Client: The target is a bacterial methylated-DNA--[protein]-cysteine S-methyltransferase: MKKYPPFYQKAWKACMTIPPGQTRSYKWLAARAGNPKAARAAAIAMKNNPFAPLVPCHRVIRSDGSLGGYSGPGGIKRKMRLLRKESQRKKSNQ

The starting design is a 66-residue minibinder: PPPSMSRAELKRAQIEAYDRRLRRAIADGEDAVETIDEIMEEAQGFDDDELDAVPDMIFEVIMEFQ

Structure prediction before any mutation:
């Protein structure tokens, strides 16, 4: 039995479906994970993601397009760097 | 492209190939993030109803190598 809540596991799996160079909202992630009203829980799941960057939580942002106040030390700046780098790869990928 | 395989059998074989590819990358100390992104990109073109099977496989592999 895994020690992670089922909702966290569903959120992490949904997060893996986000392609590099794209982003999704926490609201989208919560709906994909089976509870569309749980955007805050989805944000907490991303904050507690022990598999970053394999589970690419940096690709999840707030609905208004802001990165949100979520991050550990250096997290927002690193999140921006990763998204910028992946946006360049996305152009070559199409 | 085997002529005798069903669509379901082809999908399972492709998922097994992705599994081997990911495990090889991790075992060799390679950047698994790039491998995962490549697998997910390739899977987008194959099947809407089997898309969850690929993230499920990846997550299981990640959990085994933690």
């Amino acid at each position: 039995m895994k020690k992670y809540p089922p909702f966290y596991q569903k959120a992490w799996k949904a997060c893996m479906t986000i392609p590099p160079g794209q982003t999704r909202s926490y609201k989208w992630l919560a709906a994909r994970a089976g509870n569309p009203k749980a955007a805050r829980a989805a944000a907490i799941a991303m904050k507690n993601n022990p598999f970053a960057p394999l589970v690419p939580c940096h690709r999840v942002i707030r609905s208004d397009g802001s990165l949100g106040g979520y991050s550990g030390p250096g997290g927002i700046k690193r999140k921006m760097r990763l998204l910028r780098k992946e946006s360049q790869r996305k152009k070559s990928n199409q | 492209p085997p002529p005798s395989m069903s669509r379901a059998e082809l999908k399972r074989a492709q998922i097994e190939a992705y599994d081997r590819r990911l495990r090889r990358a991790i075992a060799d100390g390679e950047d698994a993030v790039e491998t995962i992104d490549e697998i997910m990109e390739e899977a987008q073109g194959f099947d809407d109803d089997e898309l969850d099977a690929v993230p499920d496989m990846i997550f299981e592999v990640i959990m085994e190598f933690q």

Where do they meet?

Consultant: Binder helices 2 and 3 cover a hydrophobic patch formed by the target's helical W12 and M16 and its loop residues F51, P53 and L54. Target K13 and R59 add positive charges. Every effect on binding discussed here, like every structure, is predicted rather than measured.

Client: In binder helix 3, F59 rests against target Q9, W12, K13, M16 and F51. What does F59->M do?

Consultant: It is computed to be neutral, so F59 stays. Methionine touches target M1, M16 and F51, suggesting that the ring is dispensable.

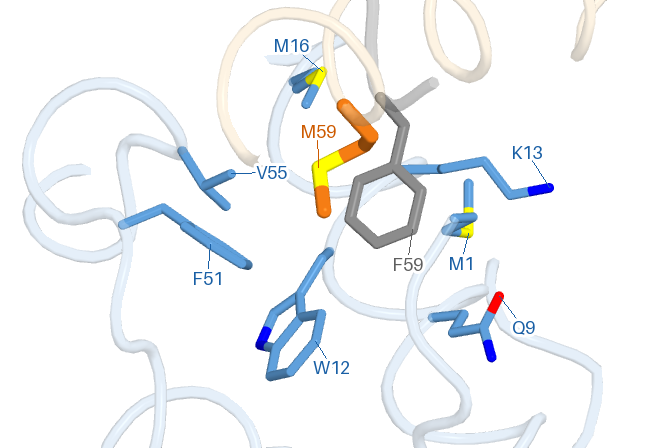
F59->M beside target W12, M16 and F51, with the old side chain gray, the new one orange and target residues blue. These views use one predicted model apiece and draw its polar contacts as dashes; some don't hold up in repeat predictions, and the text doesn't count them.

Client: D37, in helix 2, touches target P20 and forms a salt bridge with R59, near the like-charged E86. What about D37->Y?

Consultant: The computed effect is unfavorable. The mutant has no reliable pose, but losing the charge pair is a plausible cause.

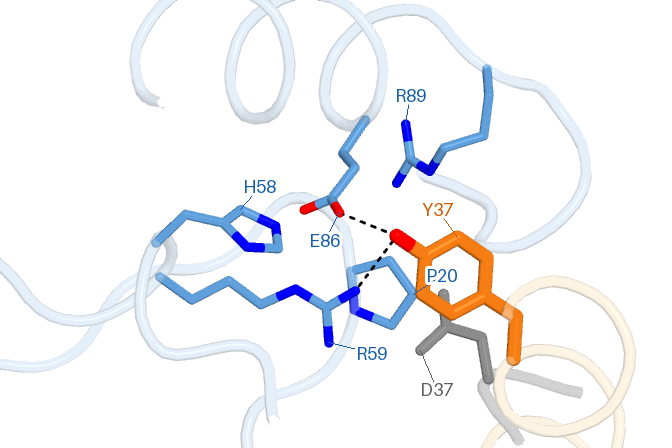
D37->Y with target P20, R59 and E86.

Client: And I62->P, where helix 3 meets target F51 and L54?

Consultant: That is computed to be strongly unfavorable, and the binder's placement becomes uncertain. Proline lacks a backbone NH and probably disrupts the helix.

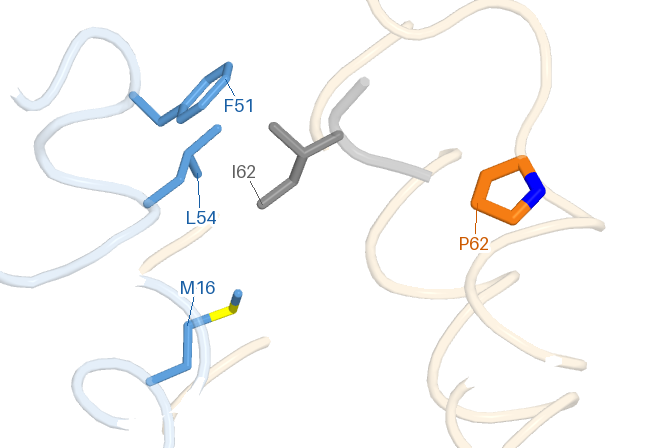
I62->P overlaid on the earlier pose, near target F51 and L54.

Client: What about I62->A, at that same contact?

Consultant: It too is computed to be unfavorable, though less so. Alanine keeps target F51 but loses L54, so it is probably too short.

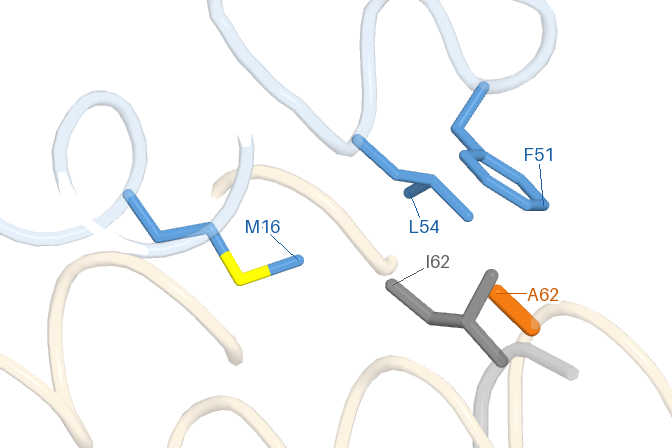
I62->A facing target F51 and L54.

Client: One helix 2 mutant combines A32->I, I36->W and E41->Q. I36 lies against target L54, which A32 grazes, while E41 brushes target N93.

Consultant: Together they are computed to be unfavorable. No dependable pose emerges; crowding around target L54 is possible, but this mutant cannot separate the substitutions.

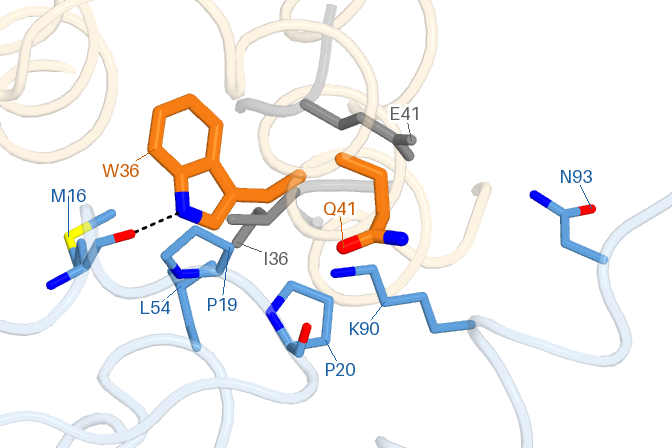
I36->W and E41->Q with target M16, L54 and N93.

Client: Does E41->L alone matter, given that slight contact with target N93?

Consultant: Essentially no change is computed, and E41 stays. Leucine finds no lasting contact, so the position seems peripheral.

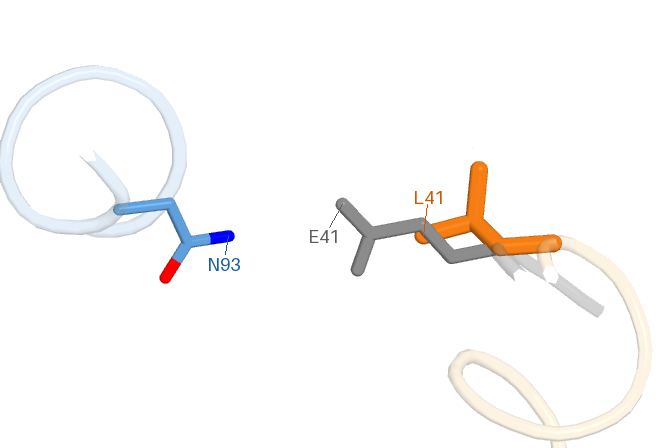
E41->L near target N93.

Client: M63, in helix 3, touches target Y4 and F51. How does M63->I fare?

Consultant: It is computed to be neutral and is not kept. Isoleucine only grazes F51, suggesting that methionine's contacts contribute little.

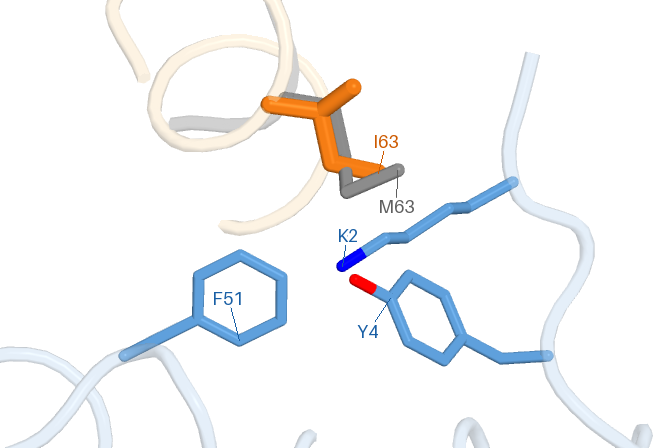
M63->I with target Y4 and F51.

Client: What about I36->F, E41->N and F59->V together? The originals respectively touch target L54, brush N93, and cover the patch around W12 and F51.

Consultant: The computed result is strongly unfavorable, with no trustworthy pose. Adding bulk at one hydrophobic contact while removing it at another may spoil the fit.

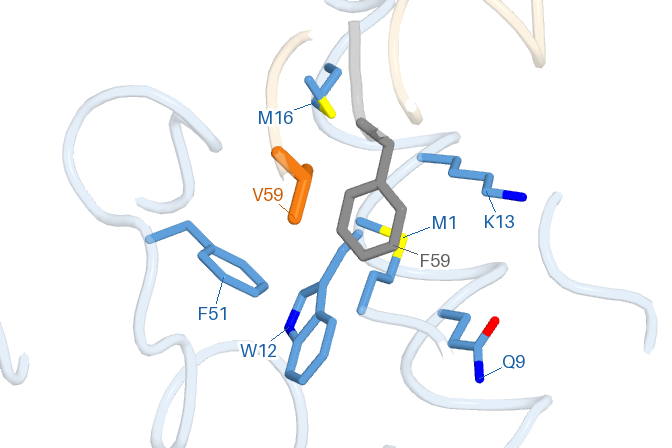
F59->V among target W12, M16 and F51.

Client: Suppose F59->V at that patch comes with M40->F and D56->E. M40 in helix 2 touches target T17, and D56 in helix 3 pairs with target K13.

Consultant: This mutant is computed to be unfavorable. E56 keeps the salt bridge, F40 shifts to target M16, and V59 touches target M1, M16 and F51 but not Q9, W12 or K13. Binder M63 also loses target Y4. Thinner packing may be responsible, though no substitution is isolated.

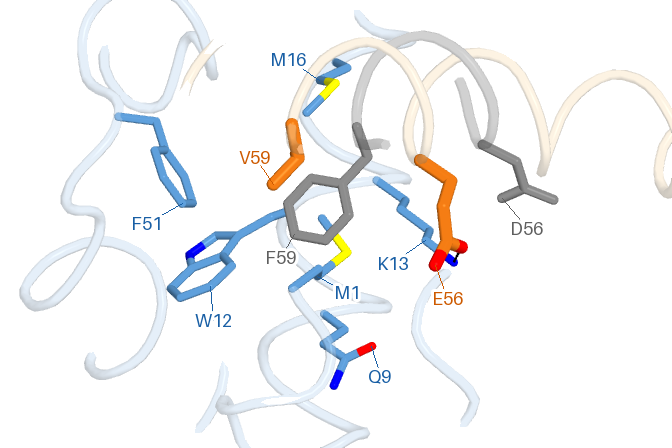
F59->V and D56->E with target K13, M16 and F51.

Client: What does I36->W do by itself, where isoleucine meets target L54?

Consultant: Alone, it is computed to be unfavorable, and the pose is unresolved. Every mutant with an aromatic residue here does worse, which suggests limited room.

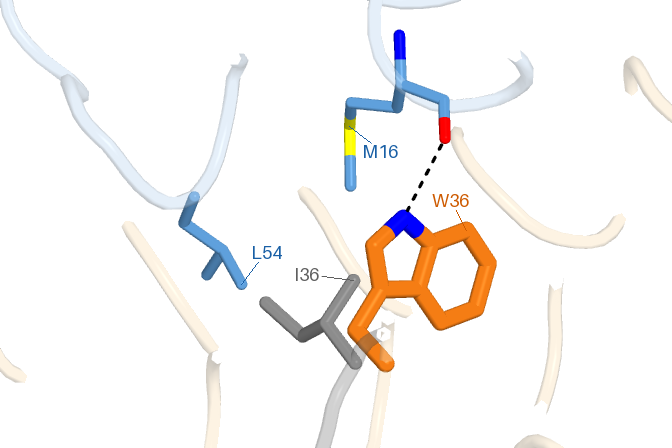
I36->W beside target M16 and L54.

Client: I26, in helix 1, has no persistent target contact. What about I26->F?

Consultant: That is computed to be favorable, and the mutant becomes the working design. Phenylalanine reaches target L54, probably burying more of that hydrophobic side chain.

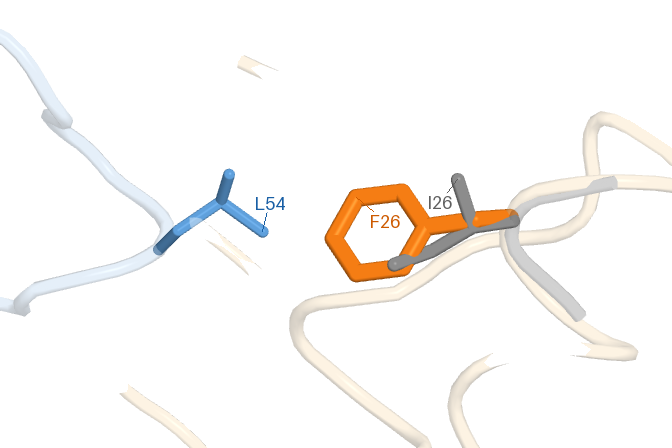
I26->F near target L54.

Client: On that background, how does V33->Y fare? The helix 2 valine touches target P53 and L54.

Consultant: Its computed effect is unfavorable, so valine stays. Tyrosine touches target P53 and H58 and hydrogen-bonds to E86, but leaves L54. The new contacts apparently do not repay that loss.

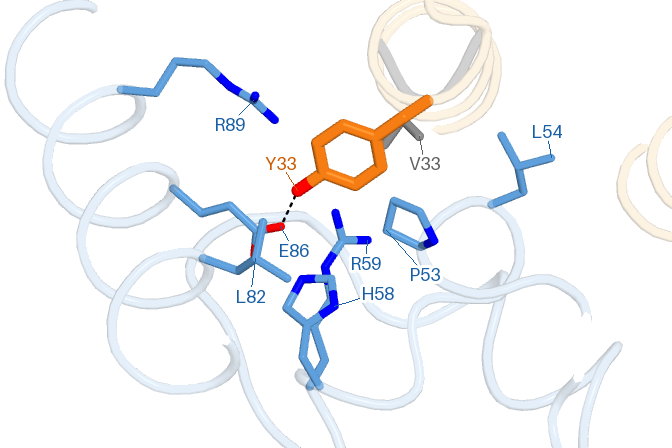
V33->Y with target P53, L54, H58 and E86.

Client: And E34->N, M40->K and E41->Q in helix 2? E34 skims target R89, M40 touches target T17, and E41 now has no stable partner.

Consultant: They are computed to be strongly unfavorable, and the binder cannot be placed reliably. Removing two acids and adding a lysine may suit this arginine-bearing surface poorly, although the individual effects are unknown.

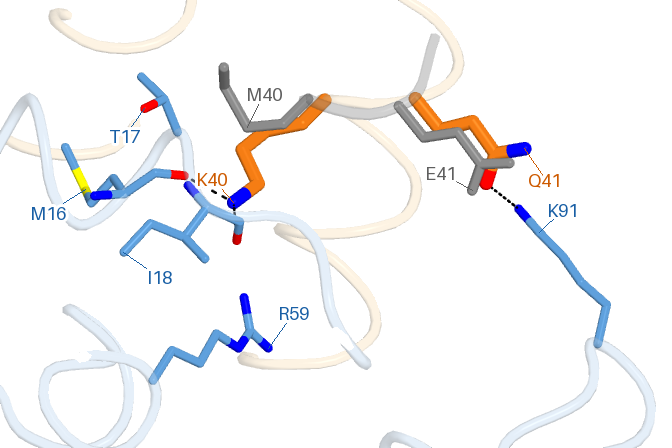
M40->K and E41->Q near target T17 and R59.

Client: What happens with I62->L, back at the contact with target F51 and L54?

Consultant: Leucine is computed to be favorable and joins F26 in the working design. It touches the same two residues, while binder M63 loses F51. The contacts do not explain the gain; leucine's shape may simply fit better.

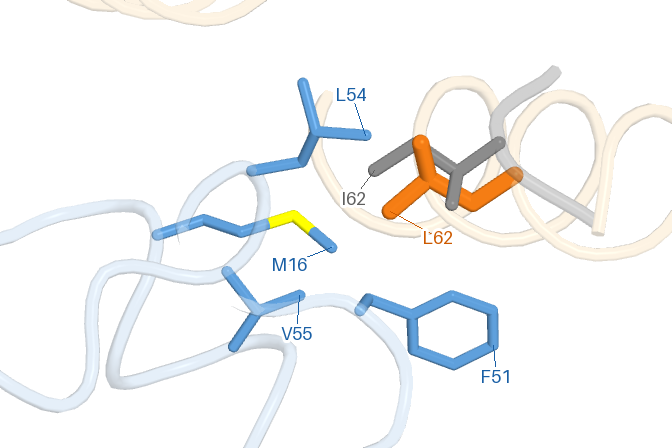
I62->L facing target F51 and L54.

Client: Consider D37->N, P55->E and Q66->M. D37 meets target P20 and R59, P55 in helix 3 touches target K13, and loop residue Q66 touches target F51 and hydrogen-bonds to Y4.

Consultant: A strongly unfavorable effect is computed, so none is kept. The pose is uncertain, but giving up both a salt bridge and a hydrogen-bonding side chain could explain it.

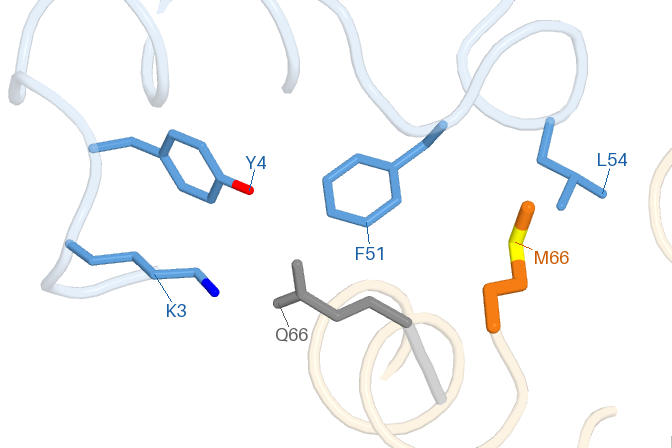
Q66->M with target Y4 and F51.

Client: How about V33->A, P55->L and F59->M? V33 touches target P53 and L54, P55 touches K13, and F59 spans Q9, W12, K13, M16 and F51.

Consultant: The combination is computed to be favorable, and all three enter the working design. A33 keeps target L54, L55 covers K13, M16 and T17, and M59 retains all but Q9. Binder A32 also settles against target L54, and binder D52 pairs with target K13. Leucine's wider coverage may help, but no substitution can take sole credit.

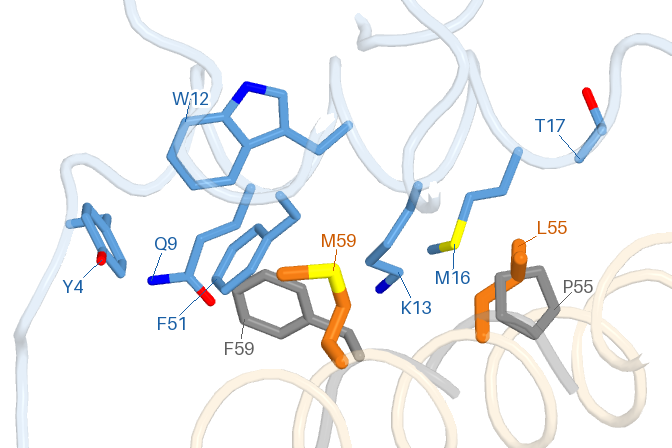
F59->M and P55->L with target W12, K13, M16 and T17.

Client: Which design is best overall?

Consultant: That one, carrying I26->F, V33->A, P55->L, F59->M and I62->L. It is computed to be far more favorable than the start, with a confidently predicted interface: PPPSMSRAELKRAQIEAYDRRLRRAFADGEDAAETIDEIMEEAQGFDDDELDAVLDMIMEVLMEFQ

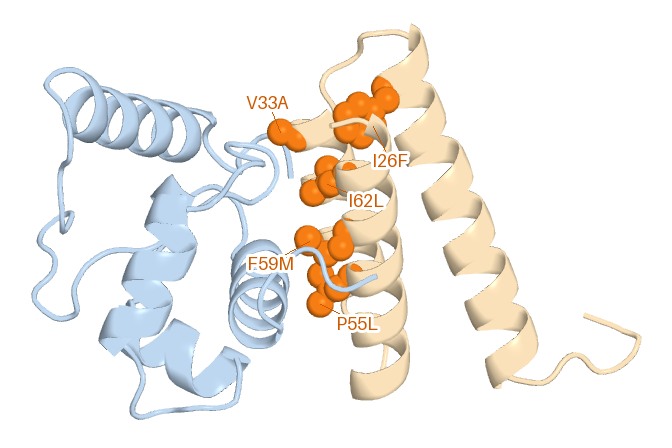
The final complex, with the target pale blue, the binder pale orange and side chains changed from the start as orange spheres.

Client: What does this target want from a binder?

Consultant: The predictions favor well-fitted hydrophobic coverage. Target L54 is surrounded by binder F26, A32, A33, I36 and L62: an aromatic ring suits position 26, small nonpolar residues suit 32 and 33, and medium aliphatic ones suit 36 and 62. Binder M40, L55, I58 and M59 cover the target helix from W12 to T17, with M59 and L62 also meeting F51. Either phenylalanine or methionine serves at 59.

They also favor acids at binder 37, opposite target R59, and at 52 and 56, opposite target K13. Binder positions 41 and 63 appear more tolerant. They disfavor aromatics at 33, 36 and 37, and proline or alanine at 62. Valine at 59 and lysine at 40 are suspect too, but appear only alongside other substitutions.